The target is ribonuclease P protein component 4 from Methanomassiliicoccales, a subunit of the enzyme that trims precursor tRNA.

Target sequence: MAKRRVTKKAASRIAEERMSALAEMSKTAARNGMDERAVRYVFIARMISQKTRTPMPEGFRFCKKCNTPFIPGRNCRVRLSGGRIVTTCERCNSVKRMPYSVER

The site considered here is largely helical and mixes nonpolar side chains with charged ones, many of them basic. The binder is an antibody Fv whose starting form cannot be placed reliably on the target.

Starting design: VH: QVQLVESGGGVVQPGRSLRLSCAASGFTLSNDEMHWVRQAPGKGLEWVAIILMGGSYKYYADSVKGRFTISRDNSKNTLHLQMNSLRAEDTAIYYCARETDPDGSPGGPAAGLVWGQGTTVTVSS VL: QSVLTQPPSVSEAPRQRVTISCSGSSSFIFPDMINWYQQFPGKAPKLLIYYKSSSPSGVSDRFSGSKSGTSASLAISGLQSEDEAYYYCAAEEIFSFSIVFGGGTKLTVL

Binder residues carry H: or L: for the heavy or light chain, and target residues have no prefix. Numbering runs sequentially along each chain and follows no antibody scheme. Each mutant is compared with the best design so far, called the reference. All structures and outcomes are computational estimates that only experiments could confirm.

## Mutant 1

L:F28V + L:F30L is predicted to be harmful. Both edits replace aromatic rings in CDR-L1 with smaller aliphatic groups. Neither design has a dependable pose, so the loss cannot be traced to a contact.

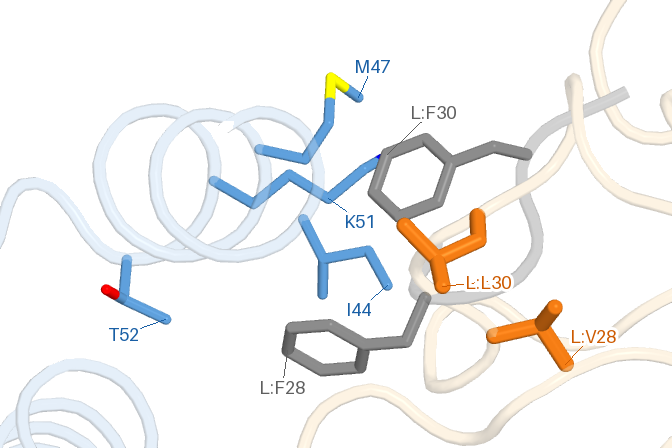
L:F28V + L:F30L with target I44, M47, K51 and T52, with old side chains in gray, new ones in orange and target residues in blue. Throughout, dashed lines are the polar contacts of just the one model drawn; only those that persist from model to model count as bonds in the text.

## Mutant 2

With H:Y57S + H:A110Y + L:S27P, predicted affinity falls. CDR-H2 loses a ring, CDR-H3 gains one, and proline restricts the CDR-L1 backbone. The binder's placement remains too uncertain to explain the result.

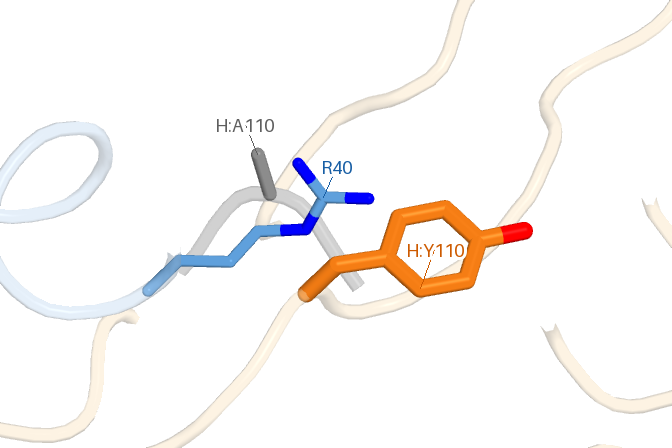
H:A110Y with target R40, the old binder overlaid on the new pose.

## Mutant 3

H:L52E + H:Y57R is inferior by the score. Opposite charges replace two largely hydrophobic CDR-H2 side chains. Charges are costly to bury, but without a trustworthy pose that explanation is conjecture.

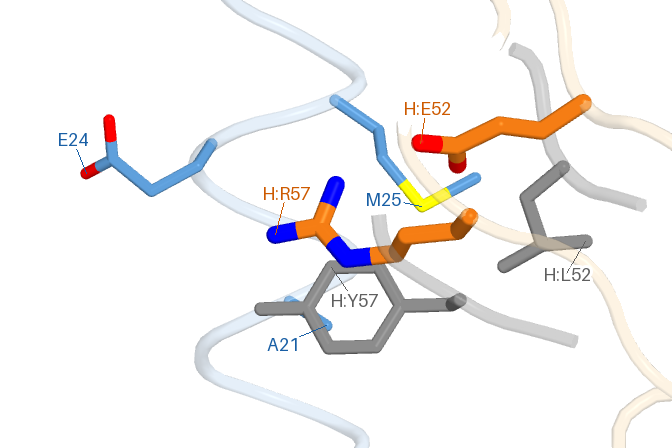
H:L52E + H:Y57R with target A21, E24 and M25.

## Mutant 4

H:Y59F + L:F97G lowers predicted affinity. One edit removes a hydroxyl from CDR-H2, the other a whole side chain from CDR-L3. The interface is still unresolved, and their effects cannot be separated.

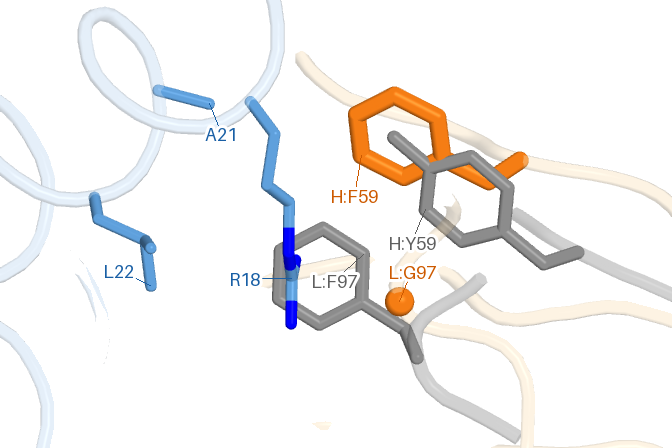
H:Y59F + L:F97G with target R18, A21 and L22.

## Mutant 5

H:N31T + H:Y57I + L:S27G is predicted to be harmful. It puts β-branched residues in CDR-H1 and CDR-H2 and a flexible glycine in CDR-L1. No reliable contacts emerge to explain this, and the starting design remains the reference.

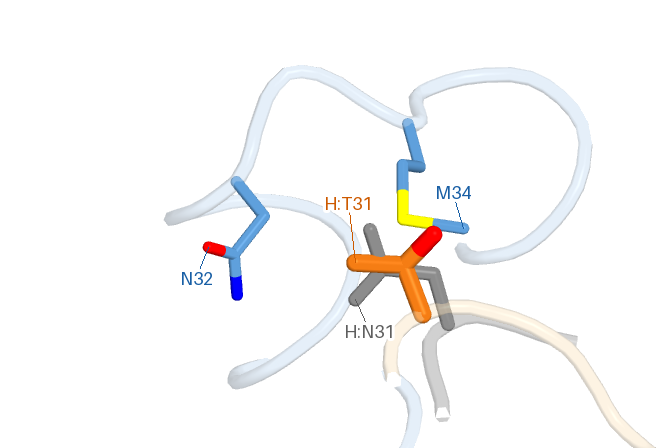
H:N31T with target N32 and M34.

## Mutant 6

With H:L52F, predicted affinity rises sharply, and this mutant becomes the reference. Where the leucine design has no settled pose, the phenylalanine in CDR-H2 rests against target M25 and Y41. An aromatic ring pairs well with both methionine sulfur and another ring, so it plausibly anchors the binder on a patch that leucine fills less well.

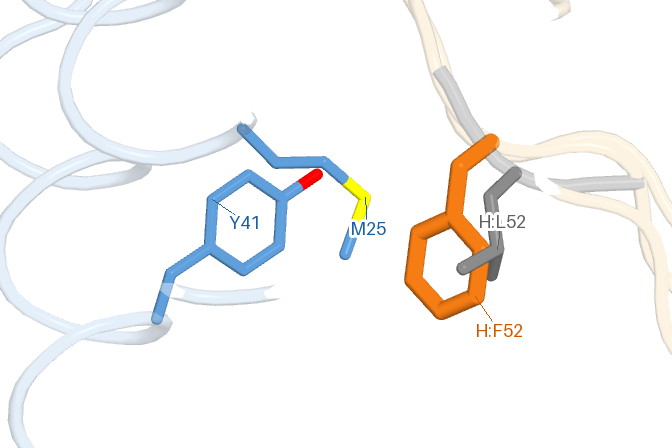
H:L52F with target M25 and Y41.

## Mutant 7

L:I94F is predicted to be harmless but brings no clear gain, and it is not kept. The isoleucine in CDR-L3 lies against target I44, M47 and I48, whereas phenylalanine meets only I44. The backbone hydrogen bond from H:N31 to R37 also disappears. The contacts do not explain why these losses cost so little.

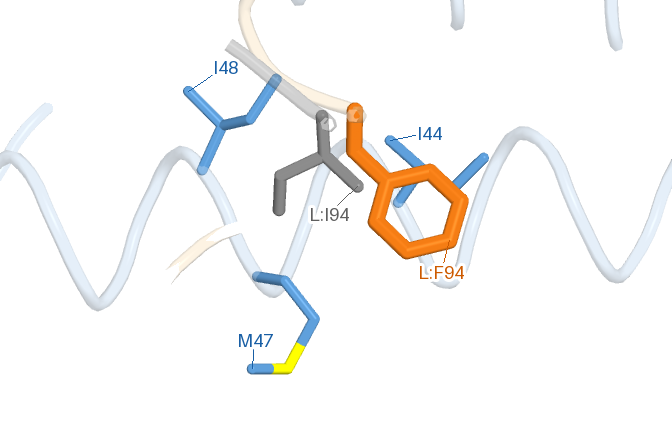
L:I94F with target I44, M47 and I48.

## Mutant 8

H:D32Y + H:G107P + L:F95L is superior by the score, and all three edits pass into the reference. In CDR-H1, the salt bridge from H:D32 to R37 gives way to a glancing tyrosine contact, while H:E99 gains a salt bridge to that arginine. In CDR-H3, H:G107 had shared a backbone hydrogen bond with E36; the proline has no stable partner, and H:P109 also leaves E36.

L:L95 preserves the phenylalanine's contacts with I14 and A15 and its backbone hydrogen bond to R18, so these need no ring. A stiffer CDR-H3 or better charge pairing at R37 may account for the gain, but no edit is tested alone.

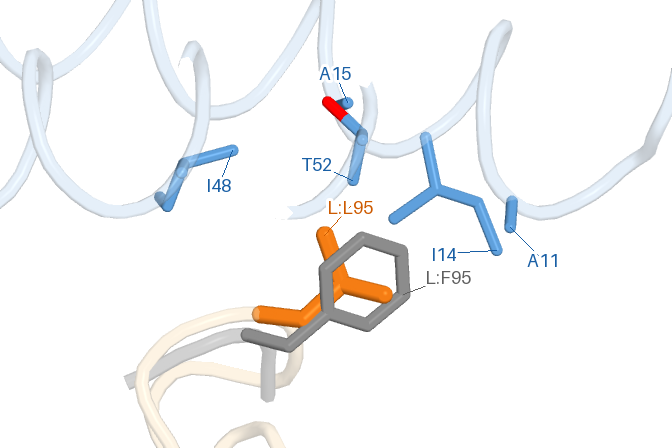
L:F95L with target A11, I14, A15, I48 and T52.

## Mutant 9

H:Y59D is predicted to be very harmful. The CDR-H2 tyrosine hydrogen-bonds to E17 and lies along E17 and R18, while aspartate holds no lasting contact. It is probably too short to span the gap, and E17 may repel its charge.

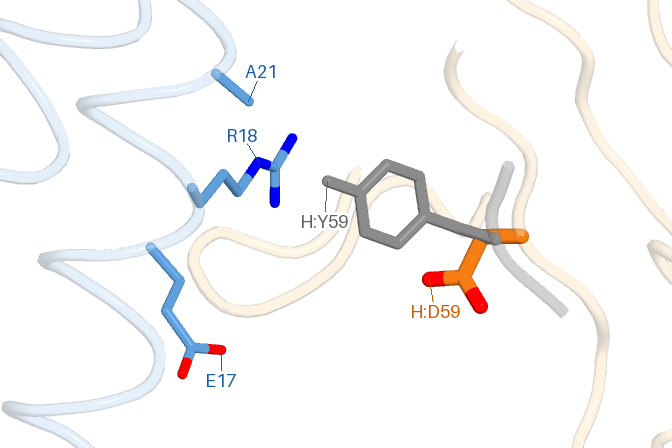
H:Y59D with target E17, R18 and A21.

## Mutant 10

Under H:F52W, predicted affinity falls steeply. Tryptophan keeps the contact with M25 but exchanges Y41 for L22, and neighbouring H:M53 now also meets M25. The larger indole apparently cannot sit as the phenyl ring does. Together with the leucine result, this suggests a requirement for a particular shape beyond hydrophobicity alone.

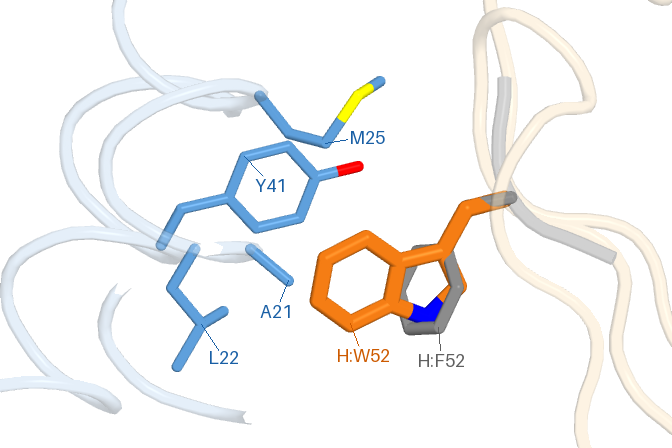
H:F52W with target A21, L22, M25 and Y41.

## Mutant 11

H:A111S leaves predicted affinity about level, and the reference stands. The CDR-H3 alanine has no persistent target contact, and serine only grazes R40. Elsewhere, the backbone hydrogen bond from L:S27 to K51 is lost. The edited position seems peripheral enough to accept either small residue.

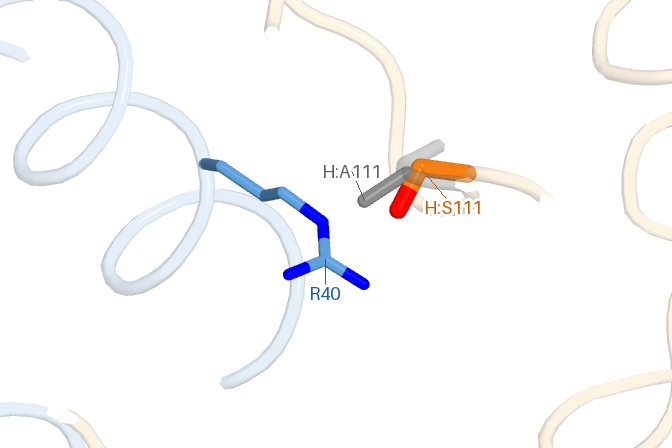
H:A111S with target R40.

## Mutant 12

H:G54V + L:S96Y is predicted to be helpful, and both edits are carried forward. In CDR-H2, glycine offers no steady contact, whereas valine reaches M25 and T28, extending the nonpolar patch around H:F52. In CDR-L3, a serine that merely brushes R18 becomes a tyrosine lying against R4, whose flat, charged end suits an aromatic neighbour. Either new contact, or both, could supply the improvement.

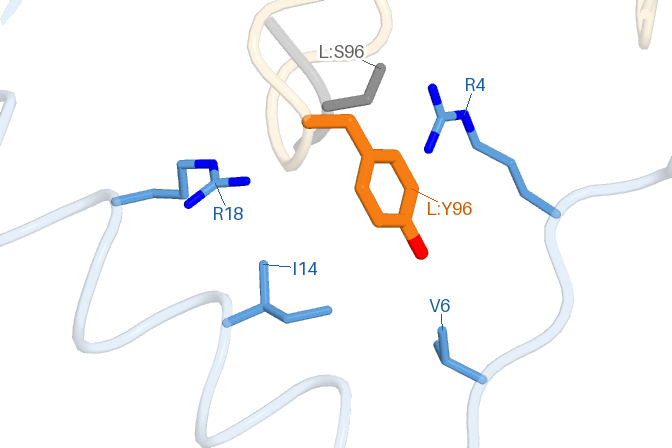
L:S96Y with target R4, V6, I14 and R18.

## Mutant 13

H:G104F is about equal to the reference by the score and is not adopted. The CDR-H3 glycine hardly meets E36, while phenylalanine settles against E36 and V39. Nearby, H:E99 switches its salt bridge from R37 to R40, H:E33 loses its bridge to R40, and H:N31 loses its backbone bond to R37. H:E33 and H:P102 gain packing against R37. The added packing may simply offset the lost polar contacts.

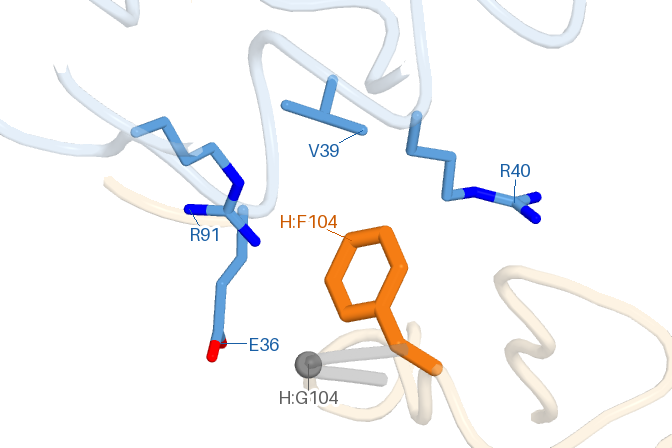
H:G104F with target E36, V39, R40 and R91, the old binder overlaid on the new pose.

## Mutant 14

H:D101P is predicted to be harmless, without enough benefit to replace the reference. The CDR-H3 aspartate has no regular target partner, proline only skims R37, and H:G108 gains a backbone hydrogen bond to R40. Even near these arginines, an acid that pairs with neither appears dispensable.

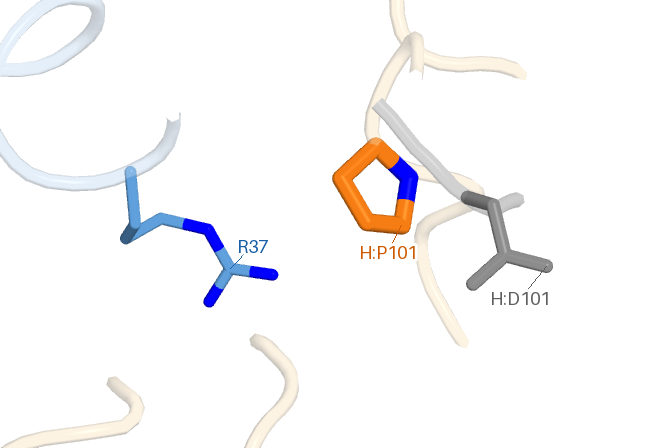
H:D101P with target R37, the old binder overlaid on the new pose.

## Mutant 15

With H:Y57L, predicted affinity falls. Tyrosine covers A21 and M25, but leucine retains only M25. H:F52 also parts from Y41, and H:P107 from F43, which it contacts in the current reference. A new H:E99 salt bridge to R40 and contacts of H:P102 with E36 and H:P109 with F43 do not compensate.

The tyrosine may help hold CDR-H2 in position. The earlier serine, arginine and isoleucine replacements are consistent with this, although each comes with other edits and an uncertain pose.

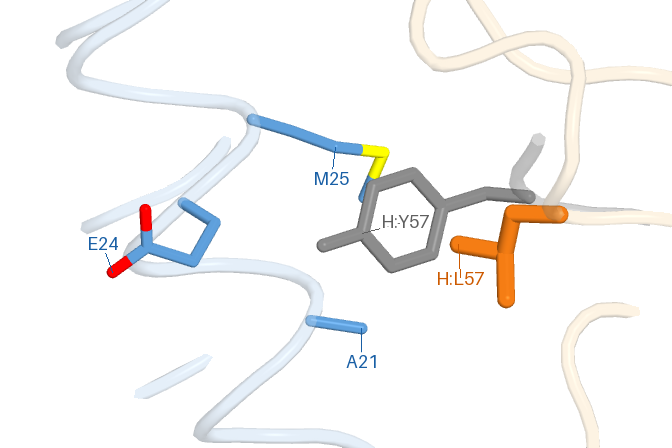
H:Y57L with target A21, E24 and M25.

## The final design

Mutant 12 is the best design overall and is far superior to the start by the score. It carries H:D32Y + H:L52F + H:G54V + H:G107P + L:F95L + L:S96Y, and its interface is modelled with confidence.

Final sequence: VH: QVQLVESGGGVVQPGRSLRLSCAASGFTLSNYEMHWVRQAPGKGLEWVAIIFMVGSYKYYADSVKGRFTISRDNSKNTLHLQMNSLRAEDTAIYYCARETDPDGSPPGPAAGLVWGQGTTVTVSS VL: QSVLTQPPSVSEAPRQRVTISCSGSSSFIFPDMINWYQQFPGKAPKLLIYYKSSSPSGVSDRFSGSKSGTSASLAISGLQSEDEAYYYCAAEEILYFSIVFGGGTKLTVL

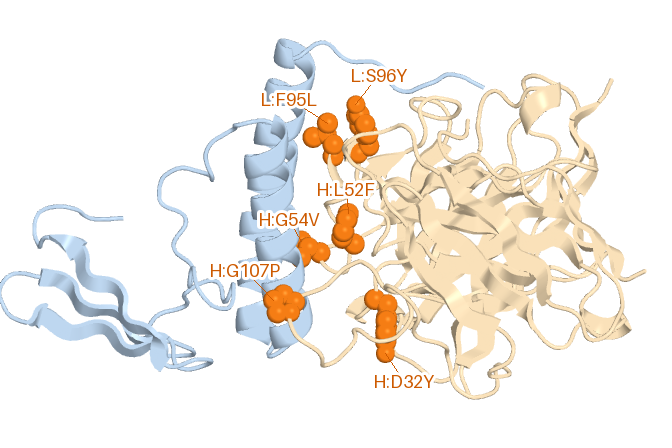
The whole final complex, with the target in pale blue, the binder in pale orange and side chains that differ from the start as orange spheres.

The predictions favor a closely fitted hydrophobic CDR-H2 around target M25. The clearest preference is for phenylalanine at H:52, touching M25 and Y41. It is supported by tyrosine at H:57, over A21 and M25, and by tyrosine at H:59, along R18. H:M53 and H:V54 extend this surface toward T28, A29 and M34.

The light chain adds further nonpolar contacts, mostly untested in isolation. L:F97 lies on R18, A21, L22 and M25, L:L95 on I14 and A15, and L:I94 on I44, M47 and I48, while L:F28 and L:F30 together cover M47, K51 and T52. Several target arginines take acidic partners in the model: H:E33, H:E99 and L:E92 serve R37 and R40, and L:E93 joins L:Y96 at R4.

The predictions disfavor leucine or tryptophan at H:52, leucine at H:57 and aspartate at H:59. The single edits tried at H:101, H:104, H:111 and L:94 change little. They favor keeping the three CDR-H2 rings, with nonpolar packing around them and acids within reach of the arginines.